The target was the bacterial peptide methionine sulfoxide reductase MsrA.

Target sequence: MKKILLTLILTFTLFGDSKPMQENNTKKAYFAGGCFWGVEYHFEKLPGVIEANSGYMGGNTPNPTYQTISTGTTGHVEAVEVIYNPKKISFEELAKLFFEIHDPTQANGQGPDIGSQYLSYIFYNNENEKNISQNLIDILESKNYKVATKLSPITTFYIAEEYHQNYYKVKRQKPYCHVYKKRF

Starting minibinder sequence: SIREELRRLERIYEERERENKRFIREVLEELARRPGDEEFFEEVEGDLWHAIHQLKWVKWLLKKVREAL

Co-folded model of the target and the binder:
Amino acid sequence: MKKILLTLILTFTLFGDSKPMQENNTKKAYFAGGCFWGVEYHFEKLPGVIEANSGYMGGNTPNPTYQTISTGTTGHVEAVEVIYNPKKISFEELAKLFFEIHDPTQANGQGPDIGSQYLSYIFYNNENEKNISQNLIDILESKNYKVATKLSPITTFYIAEEYHQNYYKVKRQKPYCHVYKKRF
Amino acid sequence: SIREELRRLERIYEERERENKRFIREVLEELARRPGDEEFFEEVEGDLWHAIHQLKWVKWLLKKVREAL
């Protein structure tokens, strides 16, 4: 009885122990470029990206929902949280893709999606991300893009409703309004 | 003022309604020019349904703003 119980406890602890997540070797980046379905699509399939989550950020209201931000009154934008391995892909590579999958010059929304919830933003975690983002903006402006993208310090990211996650992947469709265009 | 904010929202929602209608019309017209182009249909289907949903939603928002004015 005691030997069997000790063996079961030891076996349970060995099988019940989860390995440390690889989270120590991951970073998060935050981009808003119109409807988050299309932005998420481009990031979630990218080598070096572990996960892309659609959500809301940048506003002042707690507990935003798709319905409440769609009024354009909350200050929140549709945004994507990109969880990535910095050994496989850099923040600069992510930011370049961001500028190439949406129109960074549109100031009232993105394509047919009009409203403050569709504005273009990079939310930076630190000065390095801010400087990389500003440098990319400067390059685009030297190429005669009038960049409307705003740089903001990180704020609380609120994950969106499950229905919004991986939208195009689940439906086996492609975004029409978030098509890659080389800008660099 | 509250009335000024409601007028601002009304203008934004009217622009959003116009842009969604324009987008839906343009996509449907292009689909009609491309009978049997399944690659193009798969390319636009998701965004078409998104625009239809947004159009229904913004019509409801417009109704609410106009009722408040």

All structures and changes in binding described here were predicted by computation, and none was measured.

## Step 1: positions 45 and 47

With aspartate in place of Glu45 and leucine in place of Asp47, both on its second helix, the binder underperformed the starting design in silico. Glu45 had hydrogen-bonded to the target's Gln173, and Asp47 to the target's Tyr168 and the backbone of Tyr176 and Cys177. The variant could not be placed reliably on the target. Leucine's side chain cannot form hydrogen bonds and aspartate has less reach than glutamate, so either change could have been responsible.

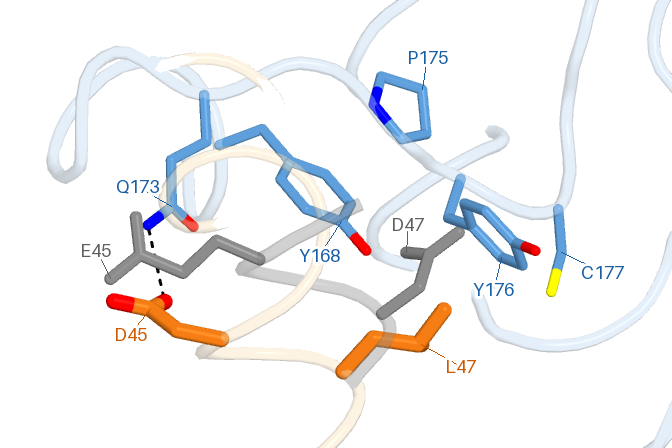
Leucine in place of Asp47 and aspartate in place of Glu45, near target Tyr168, Gln173 and Pro175 to Cys177, with old side chains gray, new ones orange and target residues blue. Dashes in these pictures mark polar contacts in a single prediction; a bond that most other predictions lack is treated as absent in the text.

## Step 2: position 13

Glutamine in place of Tyr13, on the binder's first helix, underperformed in silico. The tyrosine had rested against the target's Thr71 and hydrogen-bonded to its backbone, whereas the variant's binding position was uncertain. Glutamine can donate a hydrogen bond too, but probably lacked the ring's reach and flat surface. The starting design remained the current lead.

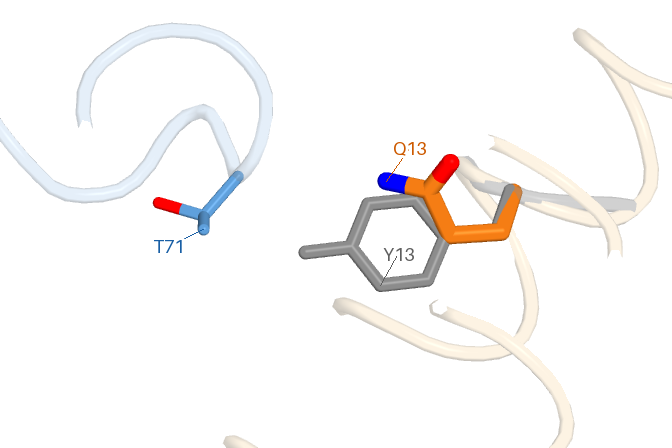
Glutamine in place of Tyr13 beside target Thr71, with the variant laid onto the earlier design's pose.

## Step 3: position 43

Tyrosine in place of Glu43, on the binder's second helix, outperformed the current lead in silico. The glutamate had only grazed the target loop from Lys174 to Tyr176, while the tyrosine settled against Lys174 and Tyr176. A broad ring plausibly suited the lysine's hydrocarbon stem and the neighboring aromatic side chain. The binder's Asp47 lost its contact with Pro175 and its bond to the Cys177 backbone, but the change was carried forward.

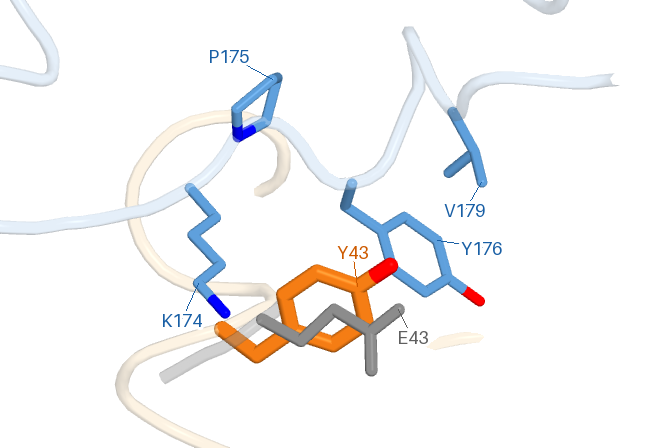
Tyrosine in place of Glu43, with target Lys174, Pro175, Tyr176 and Val179.

## Step 4: positions 13 and 42

A binder carrying arginine in place of Tyr13 and lysine in place of Glu42 underperformed the current lead by a wide margin in silico. The arginine found no lasting partner, giving up the tyrosine's hold on the target's Thr71. Position 42 only brushed the target's Gln173 with either charge. Elsewhere, the binder's Asp47 and His50 gained contacts and its Trp57 lost one. The loss at Thr71 was the likelier cause, though this step alone could not separate the changes.

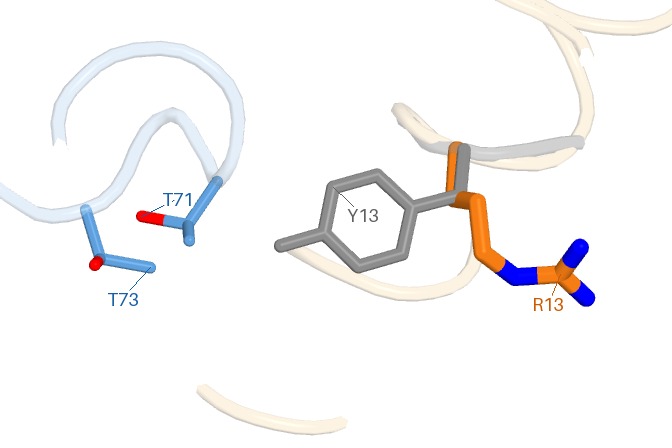
Arginine in place of Tyr13, with target Thr71 and Thr73.

## Step 5: position 13

On its own, arginine in place of Tyr13 also underperformed heavily in silico. No dependable complex was predicted once the binder's tyrosine contact with the target's Thr71 was removed. This change was therefore enough for a large loss without Lys42. A long, flexible, charged side chain apparently could not stand in for a rigid ring.

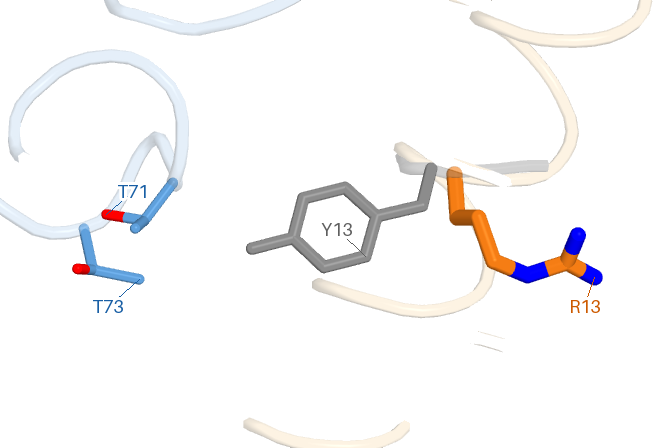
Arginine in place of Tyr13 as a single change, near target Thr71 and Thr73.

## Step 6: position 8

Lysine in place of Arg8, on the binder's first helix, performed on a par with the current lead in silico. Neither side chain made lasting contact with the target, and the positive charge was preserved, which probably explained the indifference. Arg8 was retained.

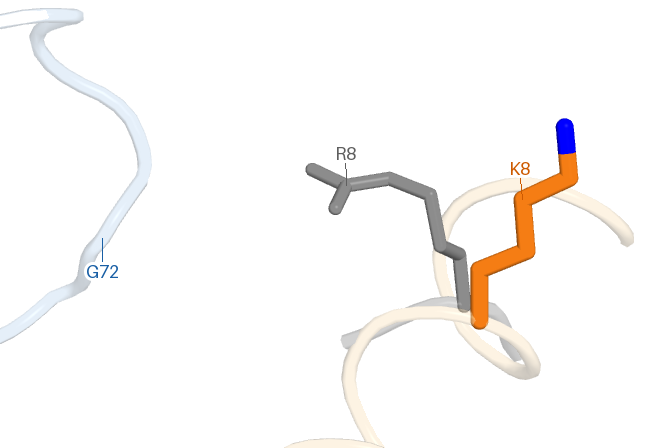
Lysine in place of Arg8, with target Gly72.

## Step 7: position 57

With tyrosine in place of Trp57, on its second helix, the binder far outperformed the current lead in silico. In that lead, the tryptophan had leaned on the target's Ser70. The tyrosine kept this contact, lay against Gln67 as well, and hydrogen-bonded to the Gln67 backbone. A narrower ring tipped with a hydroxyl seemed to fit this polar helical surface better.

The binder's Asp47 also regained its bond to the target's Cys177 backbone, and His50 gained contacts with Cys35 and Tyr66, although Arg16 lost a bond to the Ile114 backbone. This design became the current lead.

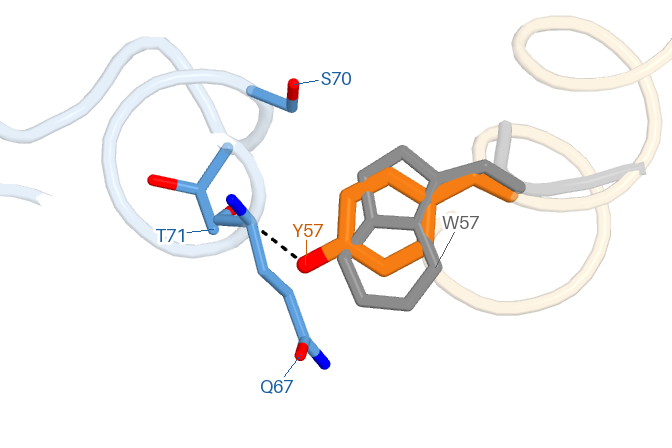
Tyrosine in place of Trp57, with target Gln67, Ser70 and Thr71.

## Step 8: position 50

Glycine in place of His50, midway along the binder's second helix, underperformed severely in silico. The histidine had nestled against the target's Cys35, Trp37 and Tyr118 while hydrogen-bonding to Tyr66, Asp113 and Tyr118. Without it, the prediction did not settle on a trustworthy arrangement. The loss of a ring offering both shape and polar bonds was the likely cause, and glycine may also have weakened the helix.

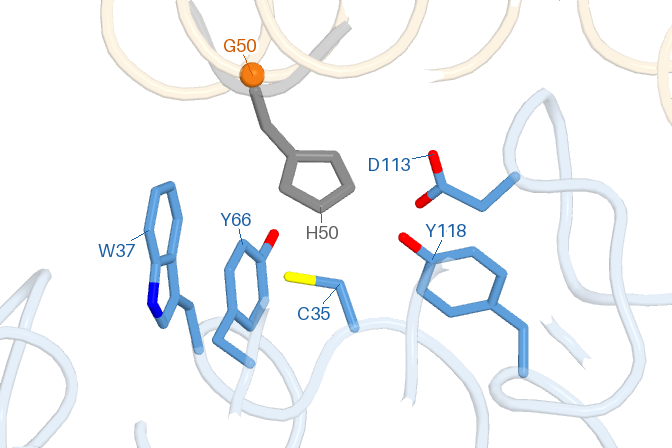
Glycine in place of His50, laid onto the earlier design's pose, among target Cys35, Trp37, Tyr66, Asp113 and Tyr118.

## Step 9: position 43

Methionine in place of Tyr43 underperformed the current lead substantially in silico. Where the binder's tyrosine had by now spanned the target's Lys174, Pro175 and Tyr176, methionine engaged only Tyr176. The binder's Asp47 and His50 also lost close contact with Cys177 and Tyr118, respectively. Hydrophobicity alone seemed insufficient without the breadth of a ring.

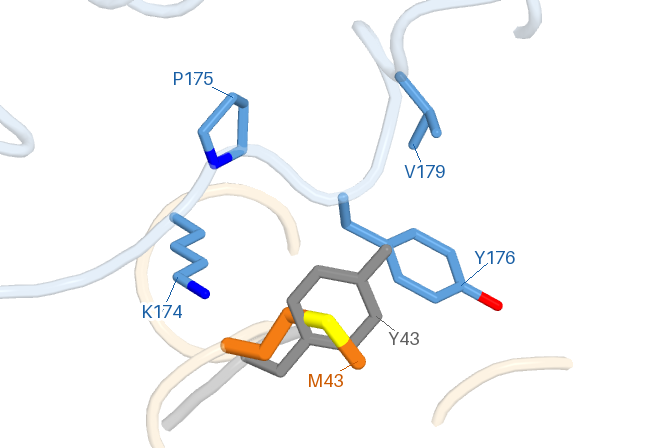
Methionine in place of Tyr43, with target Lys174, Pro175, Tyr176 and Val179.

## Step 10: positions 13 and 47

Combining leucine in place of Tyr13 with glutamate in place of Asp47 gave a binder that greatly underperformed in silico. Its placement on the target was unresolved. Leucine lacked the hydroxyl that had bonded to the target's Thr71 backbone, and the longer glutamate may have fitted poorly where aspartate had bonded to Tyr168 and the backbone of Tyr176 and Cys177. Their separate effects could not be determined.

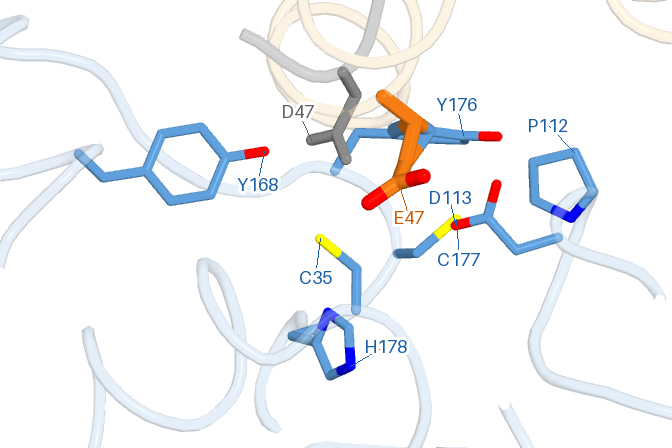
Glutamate in place of Asp47, with target residues including Tyr168, Tyr176 and Cys177.

## Step 11: positions 15 and 43

Aspartate in place of Glu15, together with glutamine in place of Tyr43, underperformed by a large margin in silico. On the binder's first helix, Glu15 had bonded to the target's Asn108 and rested on Ile114, but the shorter aspartate merely skimmed Ile114. Glutamine likewise made only glancing contact with the target's Lys174 to Tyr176. The binder's Asp47 and His50 lost contacts as well. Both changes thinned the interface, so neither could be singled out.

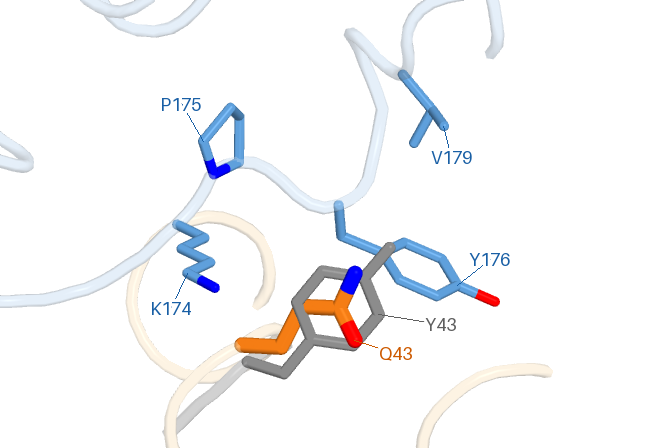
Glutamine in place of Tyr43, with target Lys174, Pro175, Tyr176 and Val179.

## Step 12: positions 20 and 42

The binder with tyrosine in place of Asn20 and aspartate in place of Glu42 outperformed the current lead in silico. Asn20, on the first helix, had hardly reached the target's Pro112 and Asp113. The tyrosine lay against both and hydrogen-bonded to Asp113, while position 42 stayed at the fringe of the target's Gln173. The binder's Arg16 recovered its bond to the Ile114 backbone, and His50 lost hold of Tyr118.

The contacts pointed to Tyr20, since rings stack well on proline and hydroxyls pair well with carboxylates, but it was never tested alone. Both changes were carried forward.

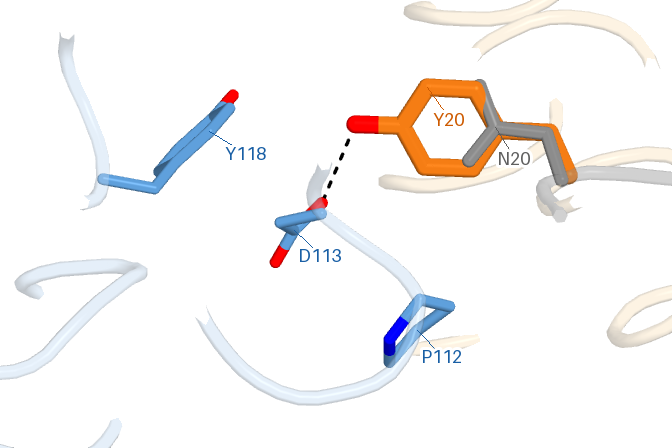
Tyrosine in place of Asn20, with target Pro112, Asp113 and Tyr118.

## Step 13: positions 50 and 54

With isoleucine in place of His50 and alanine in place of Gln54, the binder underperformed sharply in silico. His50 had touched the target's Trp37 and bonded to Tyr66 and Asp113, and Gln54, a helical turn away, had also bonded to Tyr66. The variant had no credible predicted binding mode. Neither new side chain can hydrogen-bond, which suggested that this patch needed polar partners, without showing which change mattered more.

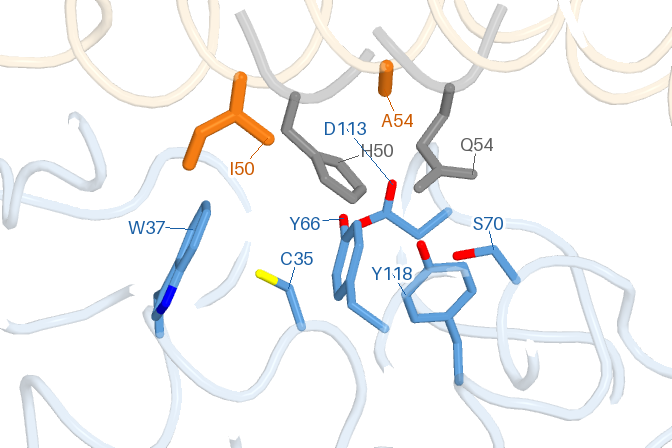
Isoleucine in place of His50 and alanine in place of Gln54, with target residues including Trp37, Tyr66 and Asp113.

## Step 14: position 44

Alanine in place of Val44, on the binder's second helix, strongly underperformed in silico. Valine had pressed against the target's Tyr176, and alanine no longer held that contact. The binder's Tyr43, Asp47 and His50 also lost contacts with Pro175, Cys177 and Tyr66, respectively. This modest hydrophobic contact may have helped seat the whole helix.

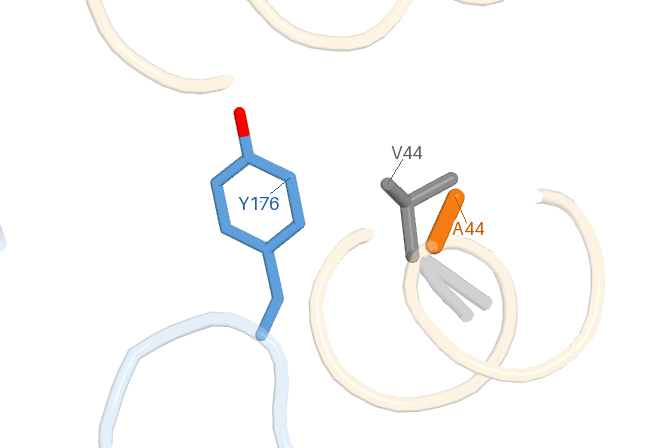
Alanine in place of Val44, beside target Tyr176.

## Step 15: position 61

Phenylalanine in place of Leu61, late in the binder's second helix, roughly matched the current lead in silico. The ring kept leucine's contact with the target's Thr71 and extended to Ser70. The binder's His50 and Gln54 gained contacts, but Glu15 and Tyr57 lost hydrogen bonds and Tyr20 slipped off the target's Pro112. Gains and losses appeared to cancel, and Leu61 stayed.

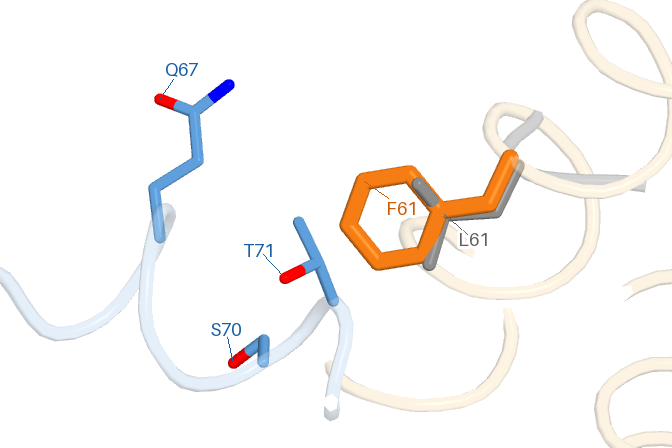
Phenylalanine in place of Leu61, with target Gln67, Ser70 and Thr71.

## Step 16: positions 43 and 47

Glutamate in place of both Tyr43 and Asp47 underperformed the current lead in silico. Back at position 43, glutamate again only grazed the target's Lys174 to Tyr176. At position 47 it kept the bond to the target's Tyr168 and stayed against Tyr176 and Cys177, but lost the bonds to their backbone, perhaps because it was too long. The binder's Tyr20 also left Pro112. Either change could have contributed.

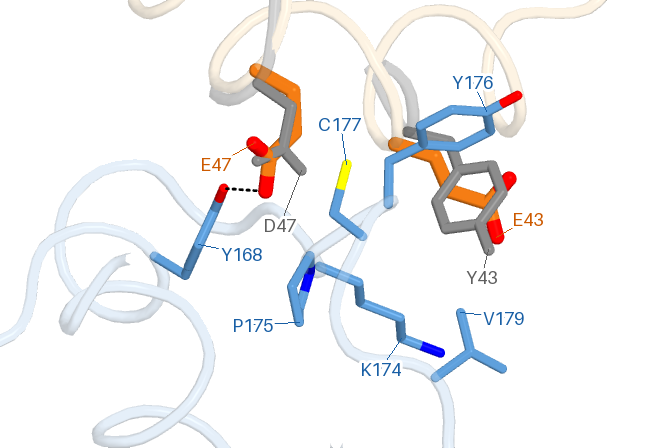
Glutamate in place of Tyr43 and Asp47, with target residues including Tyr168 and Lys174 to Cys177.

## Step 17: position 23

Leucine in place of Phe23, on the binder's first helix, underperformed by a wide margin in silico. Phenylalanine had bridged two target loops, touching Pro112 on one and Tyr176 and Cys177 on the other. Leucine kept Pro112 and Tyr176 but missed Cys177. The binder's Val27 gained contact with Tyr176, while Tyr43 lost Pro175. The ring probably filled the space between the loops more completely.

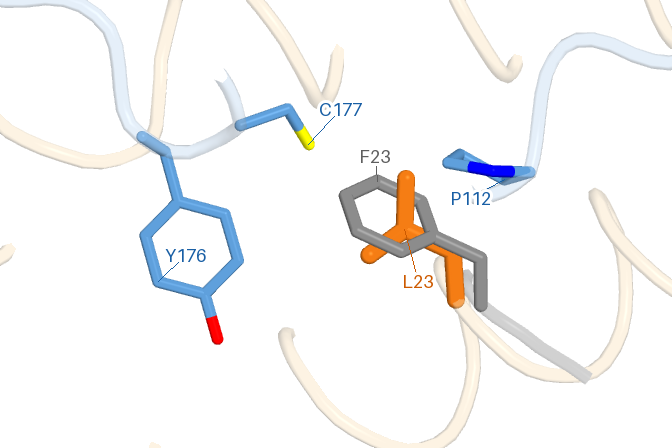
Leucine in place of Phe23, with target Pro112, Tyr176 and Cys177.

## Step 18: positions 9 and 16

With isoleucine in place of both Leu9 and Arg16, on its first helix, the binder performed about level with the current lead in silico. Position 9 lost the target's Thr73, and position 16 stayed against Ile114 but gave up bonds to the backbone of Ser70 and Ile114. The binder's Glu15 and Tyr20 also lost contacts, while His50 regained a bond to the target's Tyr118. The contacts did not explain why so much loss was tolerated. Neither change was kept.

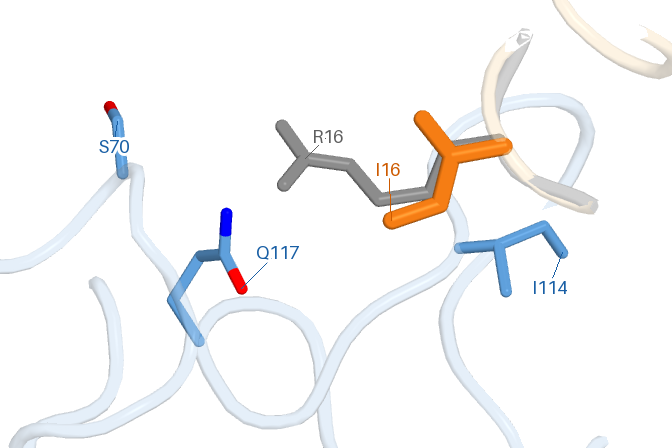
Isoleucine in place of Arg16, with target Ser70, Ile114 and Gln117.

## The final design

The best design was the one from step 12, with tyrosine in place of Asn20, Glu43 and Trp57, and aspartate in place of Glu42. It far outperformed the starting design in silico, and its interface was predicted with confidence.

Final sequence: SIREELRRLERIYEEREREYKRFIREVLEELARRPGDEEFFDYVEGDLWHAIHQLKYVKWLLKKVREAL

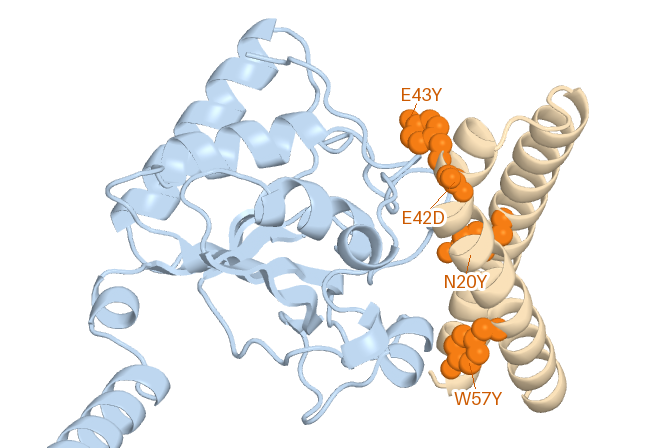
The whole final complex, with the target pale blue, the binder pale orange and the side chains that differ from the start as orange spheres.

## What the predictions favored

The predictions favored aromatic rings at several binder positions: Tyr13 at the target's Thr71, Phe23 between Pro112 and Tyr176, Tyr43 across Lys174 to Tyr176, and Tyr57, in preference to tryptophan, at Gln67 and Ser70. Tyr20 at Pro112 and Asp113 was probably useful too. Tyrosine seemed especially apt where its ring could lie on the surface while its hydroxyl reached a backbone carbonyl or a carboxylate.

On the binder's second helix, they favored Val44's hydrophobic bulk against the target's Tyr176 and His50's polar ring among Trp37, Tyr66 and Asp113. The short acid Asp47, bonded to Tyr168 and the nearby loop backbone, also looked worth keeping, as did Gln54 at Tyr66, although both were changed only in combination. Binder positions 8, 9, 16 and 61 tolerated the changes tried, without predicted gain.

For predicted binding, the changes to avoid were non-aromatic side chains at binder positions 13, 23 and 43, a smaller residue at 44, and the removal of hydrogen-bonding groups around 47 and 50.